The target is a bacterial DUF4879 domain-containing protein.

Target sequence: MLSIPTPSAVNQHQTKGIVRKARAQGLQYLQVAAVLSASGGWESIGAYQMATSRDHGGGSLRVVTEEIGYGNVLVARMNGILLPASANYQNESICFNGRAATTRCSPGQTVVGYRRYWKLDGNQRGTFSYQNTSMNSPWNTMSDSIYIQ

Starting binder: MPRFAIEIVPVKDADGNPLIRMELYDKETGEVPNSVIVFPEVFEEKLRDLRRLLEELDREAEEAEQ

Modelled complex:
Amino acid sequence: MLSIPTPSAVNQHQTKGIVRKARAQGLQYLQVAAVLSASGGWESIGAYQMATSRDHGGGSLRVVTEEIGYGNVLVARMNGILLPASANYQNESICFNGRAATTRCSPGQTVVGYRRYWKLDGNQRGTFSYQNTSMNSPWNTMSDSIYIQ
Amino acid sequence: MPRFAIEIVPVKDADGNPLIRMELYDKETGEVPNSVIVFPEVFEEKLRDLRRLLEELDREAEEAEQ
């Protein structure tokens, strides 16, 4: 992850360090960020949350994941079954602005990761899982999952 | 009712260090105009920025309904 200590004295160096870490130290962050459905609406998912707290039953279901680092082996599954590549229907760049990673990218900011949207329409309750593997040394794999009620 | 909301969620990096994710989302569409991941020490600064954006988006949505 972007393991930035309190950087008040070294902001410019920390900015360059974060870009270098994303390119040279593999994936630093990967999490399920949200579950969205017609029935349950928007539900943000925390790092320690193992299941949704709302009922997301029905035919409309979307999941959002976020990652920091550069991965090129995207694997998403619903109830253990590999999702087609087309399930990943939208991706937003995450940029570093000197103090935060944000999806509101401005000119001159470095892309450091992605927020990815997954279409699960037609799937029922169960476990969504996602993993990616860094395209850079150390080629680490990160994963996260959520049980969707 | 306000159309946009901010969710604040504790998360962690690969080494287990605490981070904060903030999502400004559209309650009607589920779109997220801004998602921000910060260290805890910059949280209040970035929350203020995000609240300003929320107020602008709510105002624009109200104007569009006329």
């Amino acid at each position: 992850m972007l393991s930035i200590p309190t950087p008040s004295a070294v902001n410019q160096h920390q900015t360059k360090g974060i870009v270098r870490k994303a390119r040279a130290q593999g994936l630093q962050y990967l999490q399920v960020a949200a579950v969205l459905s017609a029935s349950g609406g928007w539900e943000s998912i925390g790092a320690y949350q193992m299941a949704t707290s709302r009922d997301h039953g029905g035919g409309s279901l979307r999941v959002v994941t976020e990652e920091i680092g550069y991965g090129n082996v995207l694997v998403a599954r619903m109830n253990g079954i590999l999702l087609p590549a087309s399930a990943n229907y939208q991706n937003e760049s995450i940029c570093f602005n000197g103090r935060a990673a944000t999806t509101r990218c401005s000119p001159g900011q470095t892309v450091v990761g992605y927020r990815r949207y997954w279409k699960l329409d037609g799937n029922q309750r169960g476990t969504f899982s996602y993993q990616n593997t860094s395209m850079n040394s150390p080629w680490n794999t990160m994963s996260d999952s959520i049980y969707i009620q | 009712m306000p159309r946009f909301a901010i969710e604040i969620v504790p998360v962690k990096d690969a080494d287990g260090n605490p981070l904060i994710r903030m999502e400004l989302y559209d309650k009607e569409t589920g779109e997220v105009p801004n998602s921000v991941i910060v260290f805890p020490e910059v949280f209040e600064e970035k929350l203020r920025d995000l609240r300003r954006l929320l107020e602008e988006l709510d105002r624009e949505a109200e104007e569009a309904e006329q």

Every structure and binding outcome here is a computed prediction, not a measurement.

## Round 1: E23Q

Problem: E23, on the binder's second strand, rests against target W42, hydrogen-bonds to S44 and forms a salt bridge with R115, close to the target's acidic E66. What happens when E23Q removes its charge?

Solution: Predicted binding is far stronger, and this design becomes the parent for the next mutations. Q23 still meets target W42 and S44, and hydrogen-bonds to R115 and the A33 backbone. The amide probably relieves repulsion from E66 while supplying a hydrogen-bond donor that glutamate lacks.

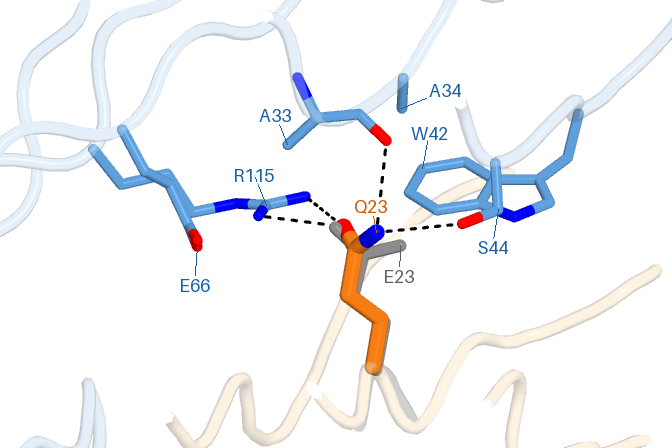
E23Q is shown with the old side chain in gray, the new in orange, and target residues including A33, E66 and R115 in blue. Throughout, dashed lines are the polar contacts of just the one model drawn; the text follows the consensus of the predictions, so the two can differ.

## Round 2: K12R/F39L

Problem: On the binder's first strand, K12 lies against target Y48, while the binder's loop residue F39 has no steady partner. How does K12R/F39L compare with the parent?

Solution: It ranks higher, and both mutations carry forward. R12 hydrogen-bonds to target Y48, and L39 settles against target Q14 and T15. Either the added polar contact or the new packing could be responsible.

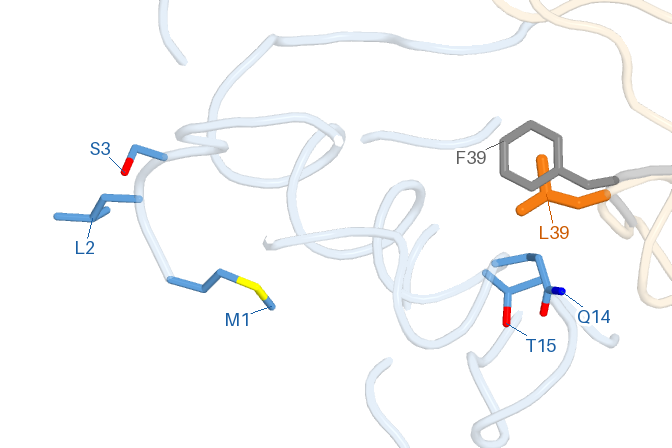
F39L is shown near target Q14 and T15.

## Round 3: V32L

Problem: Binder loop residue V32 nestles against target W42 and R115. What does one more carbon, through V32L, do here?

Solution: Computed binding drops sharply, and the parent stays. No reliable bound arrangement emerges. Leucine's longer, differently branched side chain may fit this spot less well than valine.

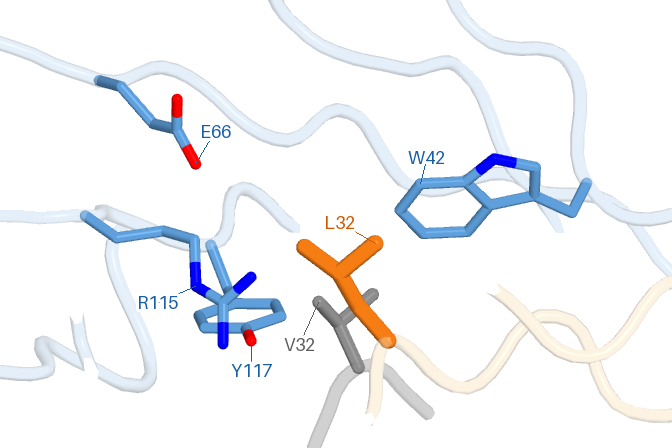
V32L is shown with target W42, E66, R115 and Y117.

## Round 4: R21Y

Problem: From the binder's second strand, R21 touches target A33 and hydrogen-bonds to S44 and the backbones of A33 and I45. How does R21Y fare?

Solution: The variant ranks far lower and is dropped. Its placement on the target is uncertain, but a rigid ring with one hydroxyl probably cannot replace arginine's spread of hydrogen-bond donors.

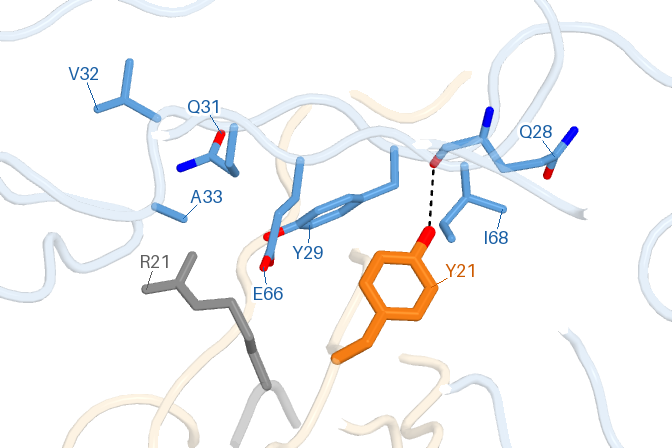
R21Y appears among target Y29, Q31, A33 and E66.

## Round 5: V32P/I37T

Problem: Binder V32 contacts target W42 and R115. On the binder's third strand, I37 lies against target Y29 and I68 and pairs backbone to backbone with A101. What follows from V32P/I37T?

Solution: This is expected to be a much weaker binder, so neither mutation is kept. There is no dependable model of the complex. Proline may distort the loop, threonine may weaken hydrophobic packing, or both.

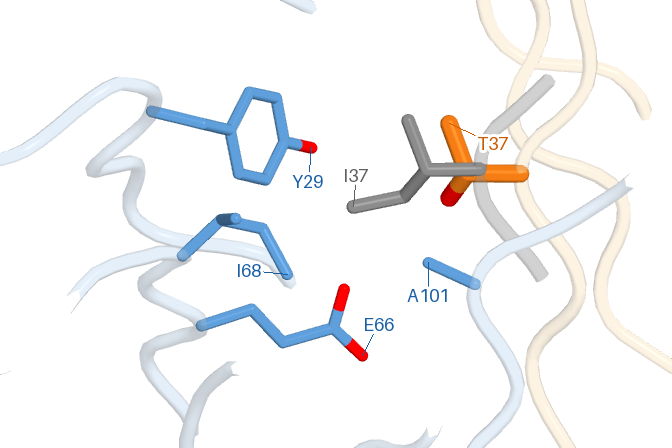
I37T is shown with target Y29, E66, I68 and A101.

## Round 6: Q23D

Problem: Binder Q23 touches target W42 and hydrogen-bonds to S44, R115 and the A33 backbone. Where does Q23D, with its shorter, acidic side chain, rank?

Solution: It ranks far below the parent, which is retained. D23 still touches target W42 and forms a salt bridge with R115, but loses the bonds to A33 and S44. Those losses, plus a negative charge near target E66, likely outweigh the salt bridge.

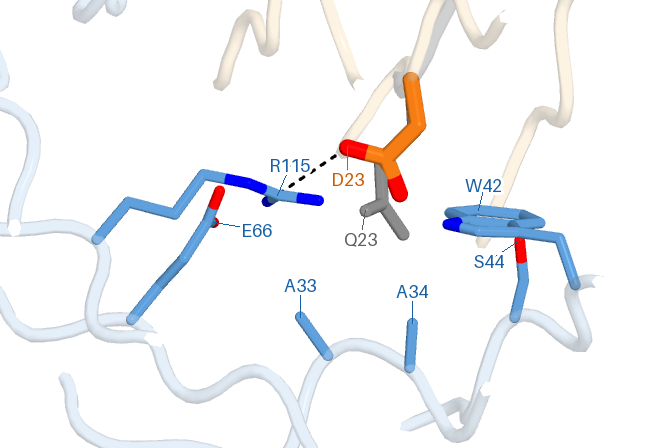
Q23D appears beside target W42, E66 and R115.

## Round 7: Q23N/V42I

Problem: Q23N/V42I shortens the binder amide that reaches target A33, W42, S44 and R115, and enlarges a loop valine touching target R99. How much do two conservative mutations matter?

Solution: Predicted binding is much weaker, and both are discarded. I42 still meets target R99, but N23 keeps only the bond to target S44. Insufficient reach is a plausible cause, though Q23N is not tested alone.

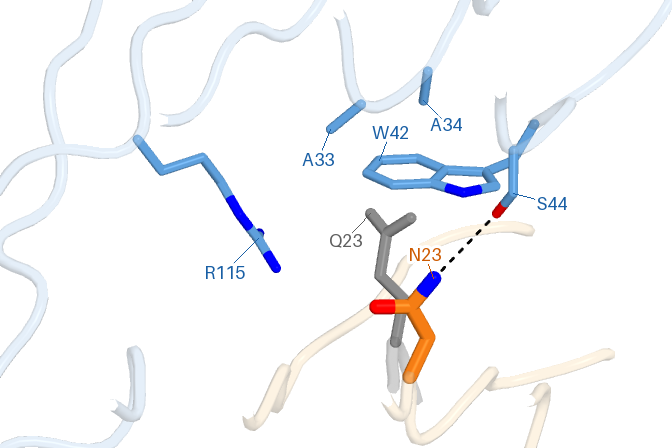
Q23N is shown with target A33, W42, S44 and R115.

## Round 8: Q23Y/E41Y

Problem: Binder Q23 makes its hydrogen bonds beside target W42, and the binder's loop residue E41 touches and hydrogen-bonds to target Q14. What do the two tyrosines of Q23Y/E41Y bring?

Solution: Computed binding falls steeply, leaving the parent in place. The variant finds no convincing position on the target. A ring may crowd the space around binder position 23, although E41Y could also contribute.

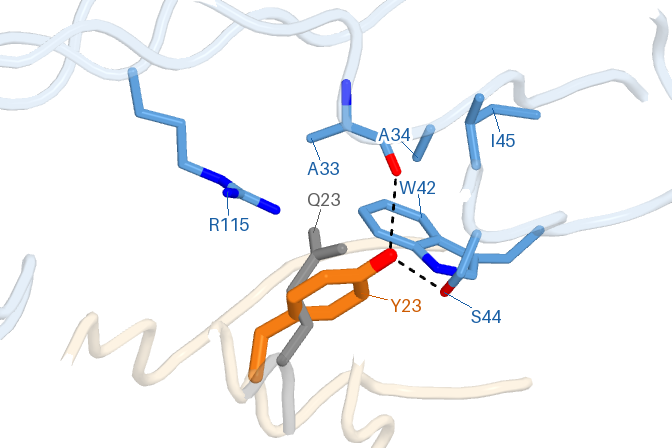
Q23Y appears among target A33, W42, S44 and R115.

## Round 9: Q23F

Problem: Binder Q23 has an aromatic neighbour in target W42 and hydrogen-bond partners in A33, S44 and R115. How does Q23F do on its own?

Solution: The design ranks far lower, so glutamine stays. With no trustworthy bound structure, the likely explanation is that phenylalanine adds bulk while giving up every side-chain hydrogen bond.

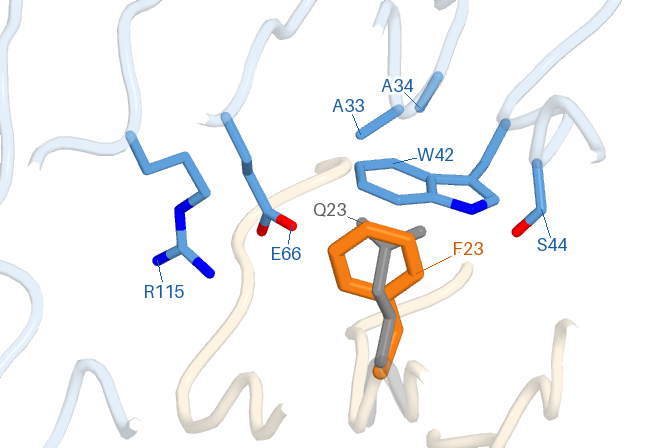
Q23F is shown with target A33, W42, E66 and R115.

## Round 10: E7D/Q23E

Problem: E7, on the binder's first strand, leans on target W42 and S44. Binder Q23 shares these partners and also bonds to target A33 and R115. What is the effect of E7D/Q23E?

Solution: A much weaker binder is expected, and the parent stands. The binding geometry is unresolved. Restoring E23 presumably restores repulsion from target E66, while the part played by D7 is unknown.

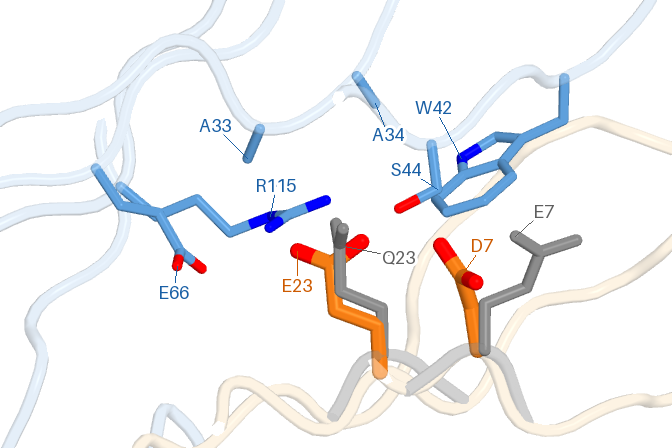
E7D/Q23E is laid onto the parent's pose, with target W42, S44, E66 and R115.

## Round 11: V9I/L39A

Problem: Binder V9, on the first strand, sits against target G46, and binder L39 against target Q14 and T15. What happens when V9I/L39A enlarges one and trims the other?

Solution: Computed binding goes far down, and neither is adopted. I9 only grazes target S44, I45 and G46, while A39 scarcely reaches target G17. Binder E7 also loses its packing. Both sites seem to fit more loosely, so neither mutation can be singled out.

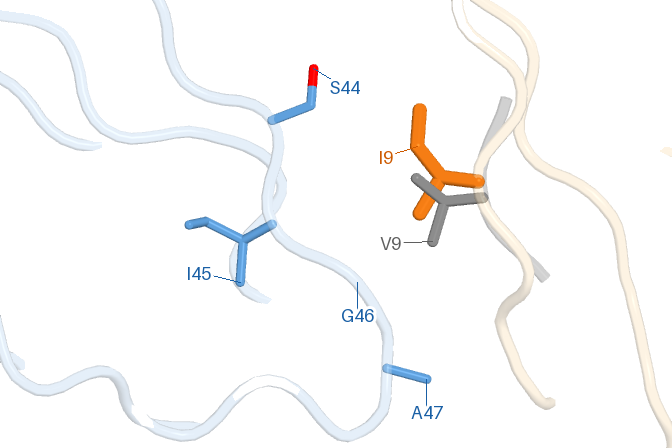
V9I appears alongside target S44, I45, G46 and A47.

## Round 12: Q23R/Y25F

Problem: On the binder's second strand, Q23 and Y25 both contact target W42, and Q23 also bonds to target A33, S44 and R115. How does Q23R/Y25F compare?

Solution: It ranks much lower and is set aside, with no credible bound arrangement. Arginine may be too long here and be repelled by target R115. The effect of removing the tyrosine hydroxyl cannot be separated out.

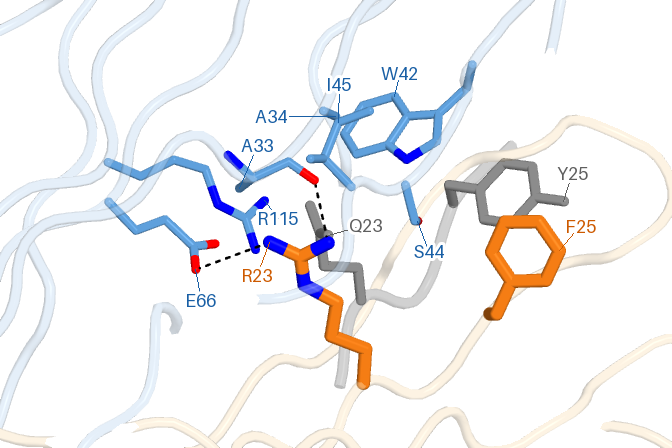
Q23R/Y25F is shown with target W42, S44, E66 and R115.

## Round 13: V11T/K46V

Problem: V11, on the binder's first strand, touches target Y29 and A47. K46, on the binder's helix, touches target R99 and A100. What comes of V11T/K46V?

Solution: Predicted binding is stronger, making this the new parent. T11 stays against target Y29 and hydrogen-bonds to Q31, while V46 contacts target R99. Binder R21 also gains a bond to target Q31, though binder Q23 loses its bond to target S44. Adding a hydroxyl in a valine-like shape may help, as may removing a positive charge near R99.

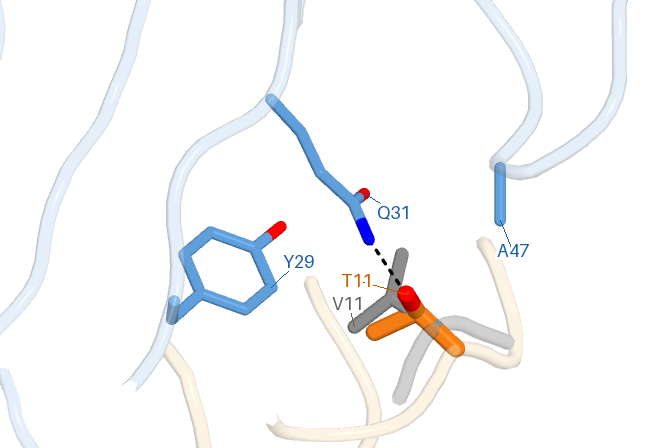
V11T appears with target Y29, Q31 and A47.

## Round 14: V32L/V42F

Problem: Binder V32 rests on target W42 and R115, while binder V42 now only brushes target R99. What does enlarging both through V32L/V42F do?

Solution: Computed binding drops a long way, so both valines remain. L32 keeps its partners and F42 reaches target N11 and Q14, but binder R21 and Q23 lose their bonds to the target's A33 backbone. Added bulk may displace the second strand, and round 3 makes V32L a suspect.

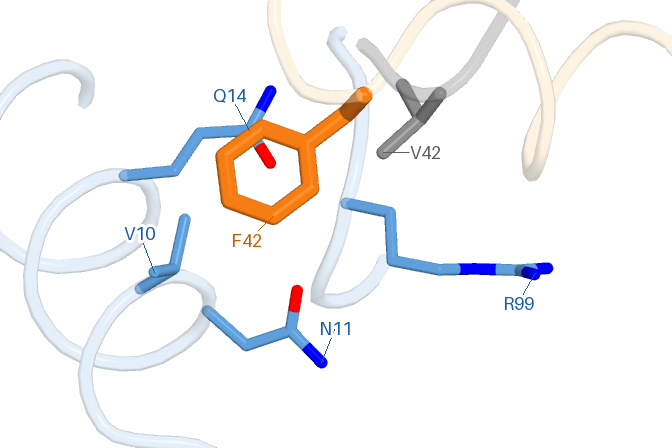
V42F is shown with target V10, N11, Q14 and R99.

## Round 15: R21K/V32A

Problem: Binder R21 hydrogen-bonds to target Q31 and the A33 and I45 backbones, and binder V32 meets target W42 and R115. How do the smaller residues of R21K/V32A fare?

Solution: The pair ranks far lower and is not kept. K21 trades those bonds for a salt bridge with target E66. A32 touches target W42 and bonds through its backbone to R115. Charge alone seems a poor substitute for arginine's hydrogen bonds, though V32A may share the cost.

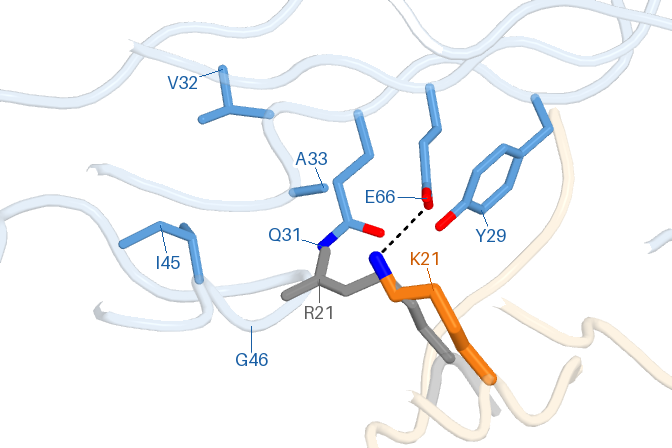
R21K appears among target Q31, A33, I45 and E66.

## Round 16: P33E

Problem: Binder loop residue P33 makes only glancing contact with target T103 and R104. What does P33E change?

Solution: Predicted binding is far weaker, and proline stays. E33 hardly reaches target R104, so local contacts do not explain the result. Elsewhere, binder R21 loses its bond to target Q31, and binder Q23 its bond to target A33. Proline may hold the loop in a shape that supports them.

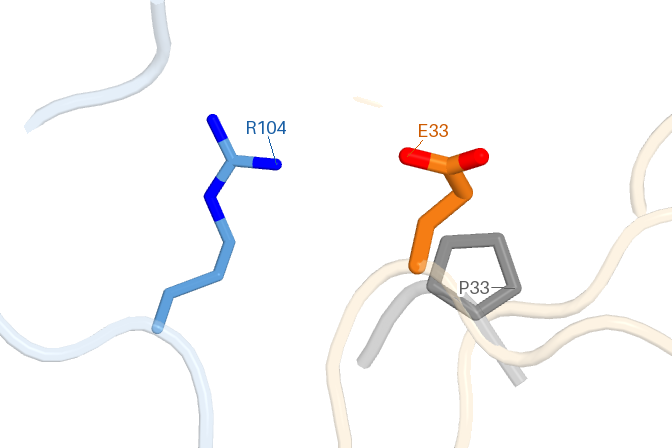
P33E is shown near target R104.

## What the predictions favor

The best design is that of round 13, which carries V11T/K12R/E23Q/F39L/K46V and ranks far above the start.

Final binder: MPRFAIEIVPTRDADGNPLIRMQLYDKETGEVPNSVIVLPEVFEEVLRDLRRLLEELDREAEEAEQ

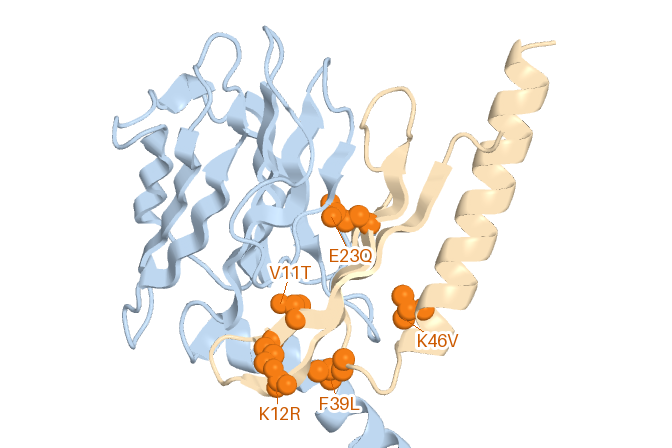
The final complex is shown with the target in pale blue, the binder in pale orange and the mutated side chains as orange spheres.

The predictions favor arginine at binder position 21 and glutamine at 23, both donating hydrogen bonds to the target backbone around A33. Position 23 has the clearest evidence: it suits a neutral amide long enough to span target A33 and R115. Around this pair, the modelled interface favors compact V32 against target W42 and R115, followed by proline at binder position 33.

The binder's third strand adds backbone pairing, with polar S35 bonding to target E66 and R115 and hydrophobic I37 against target Y29 and I68. On the binder's helix, acidic E45 and D49 pair with target R99. These are modelled contacts without individual tests. Likewise, binder V9, T11, R12, L39 and V46 are supported only by paired mutations.

The predictions argue against acidic or bulky residues at binder position 23, and probably shorter ones too. They also disfavor replacing R21, putting leucine at 32, and treating P33 as dispensable just because it makes so little contact.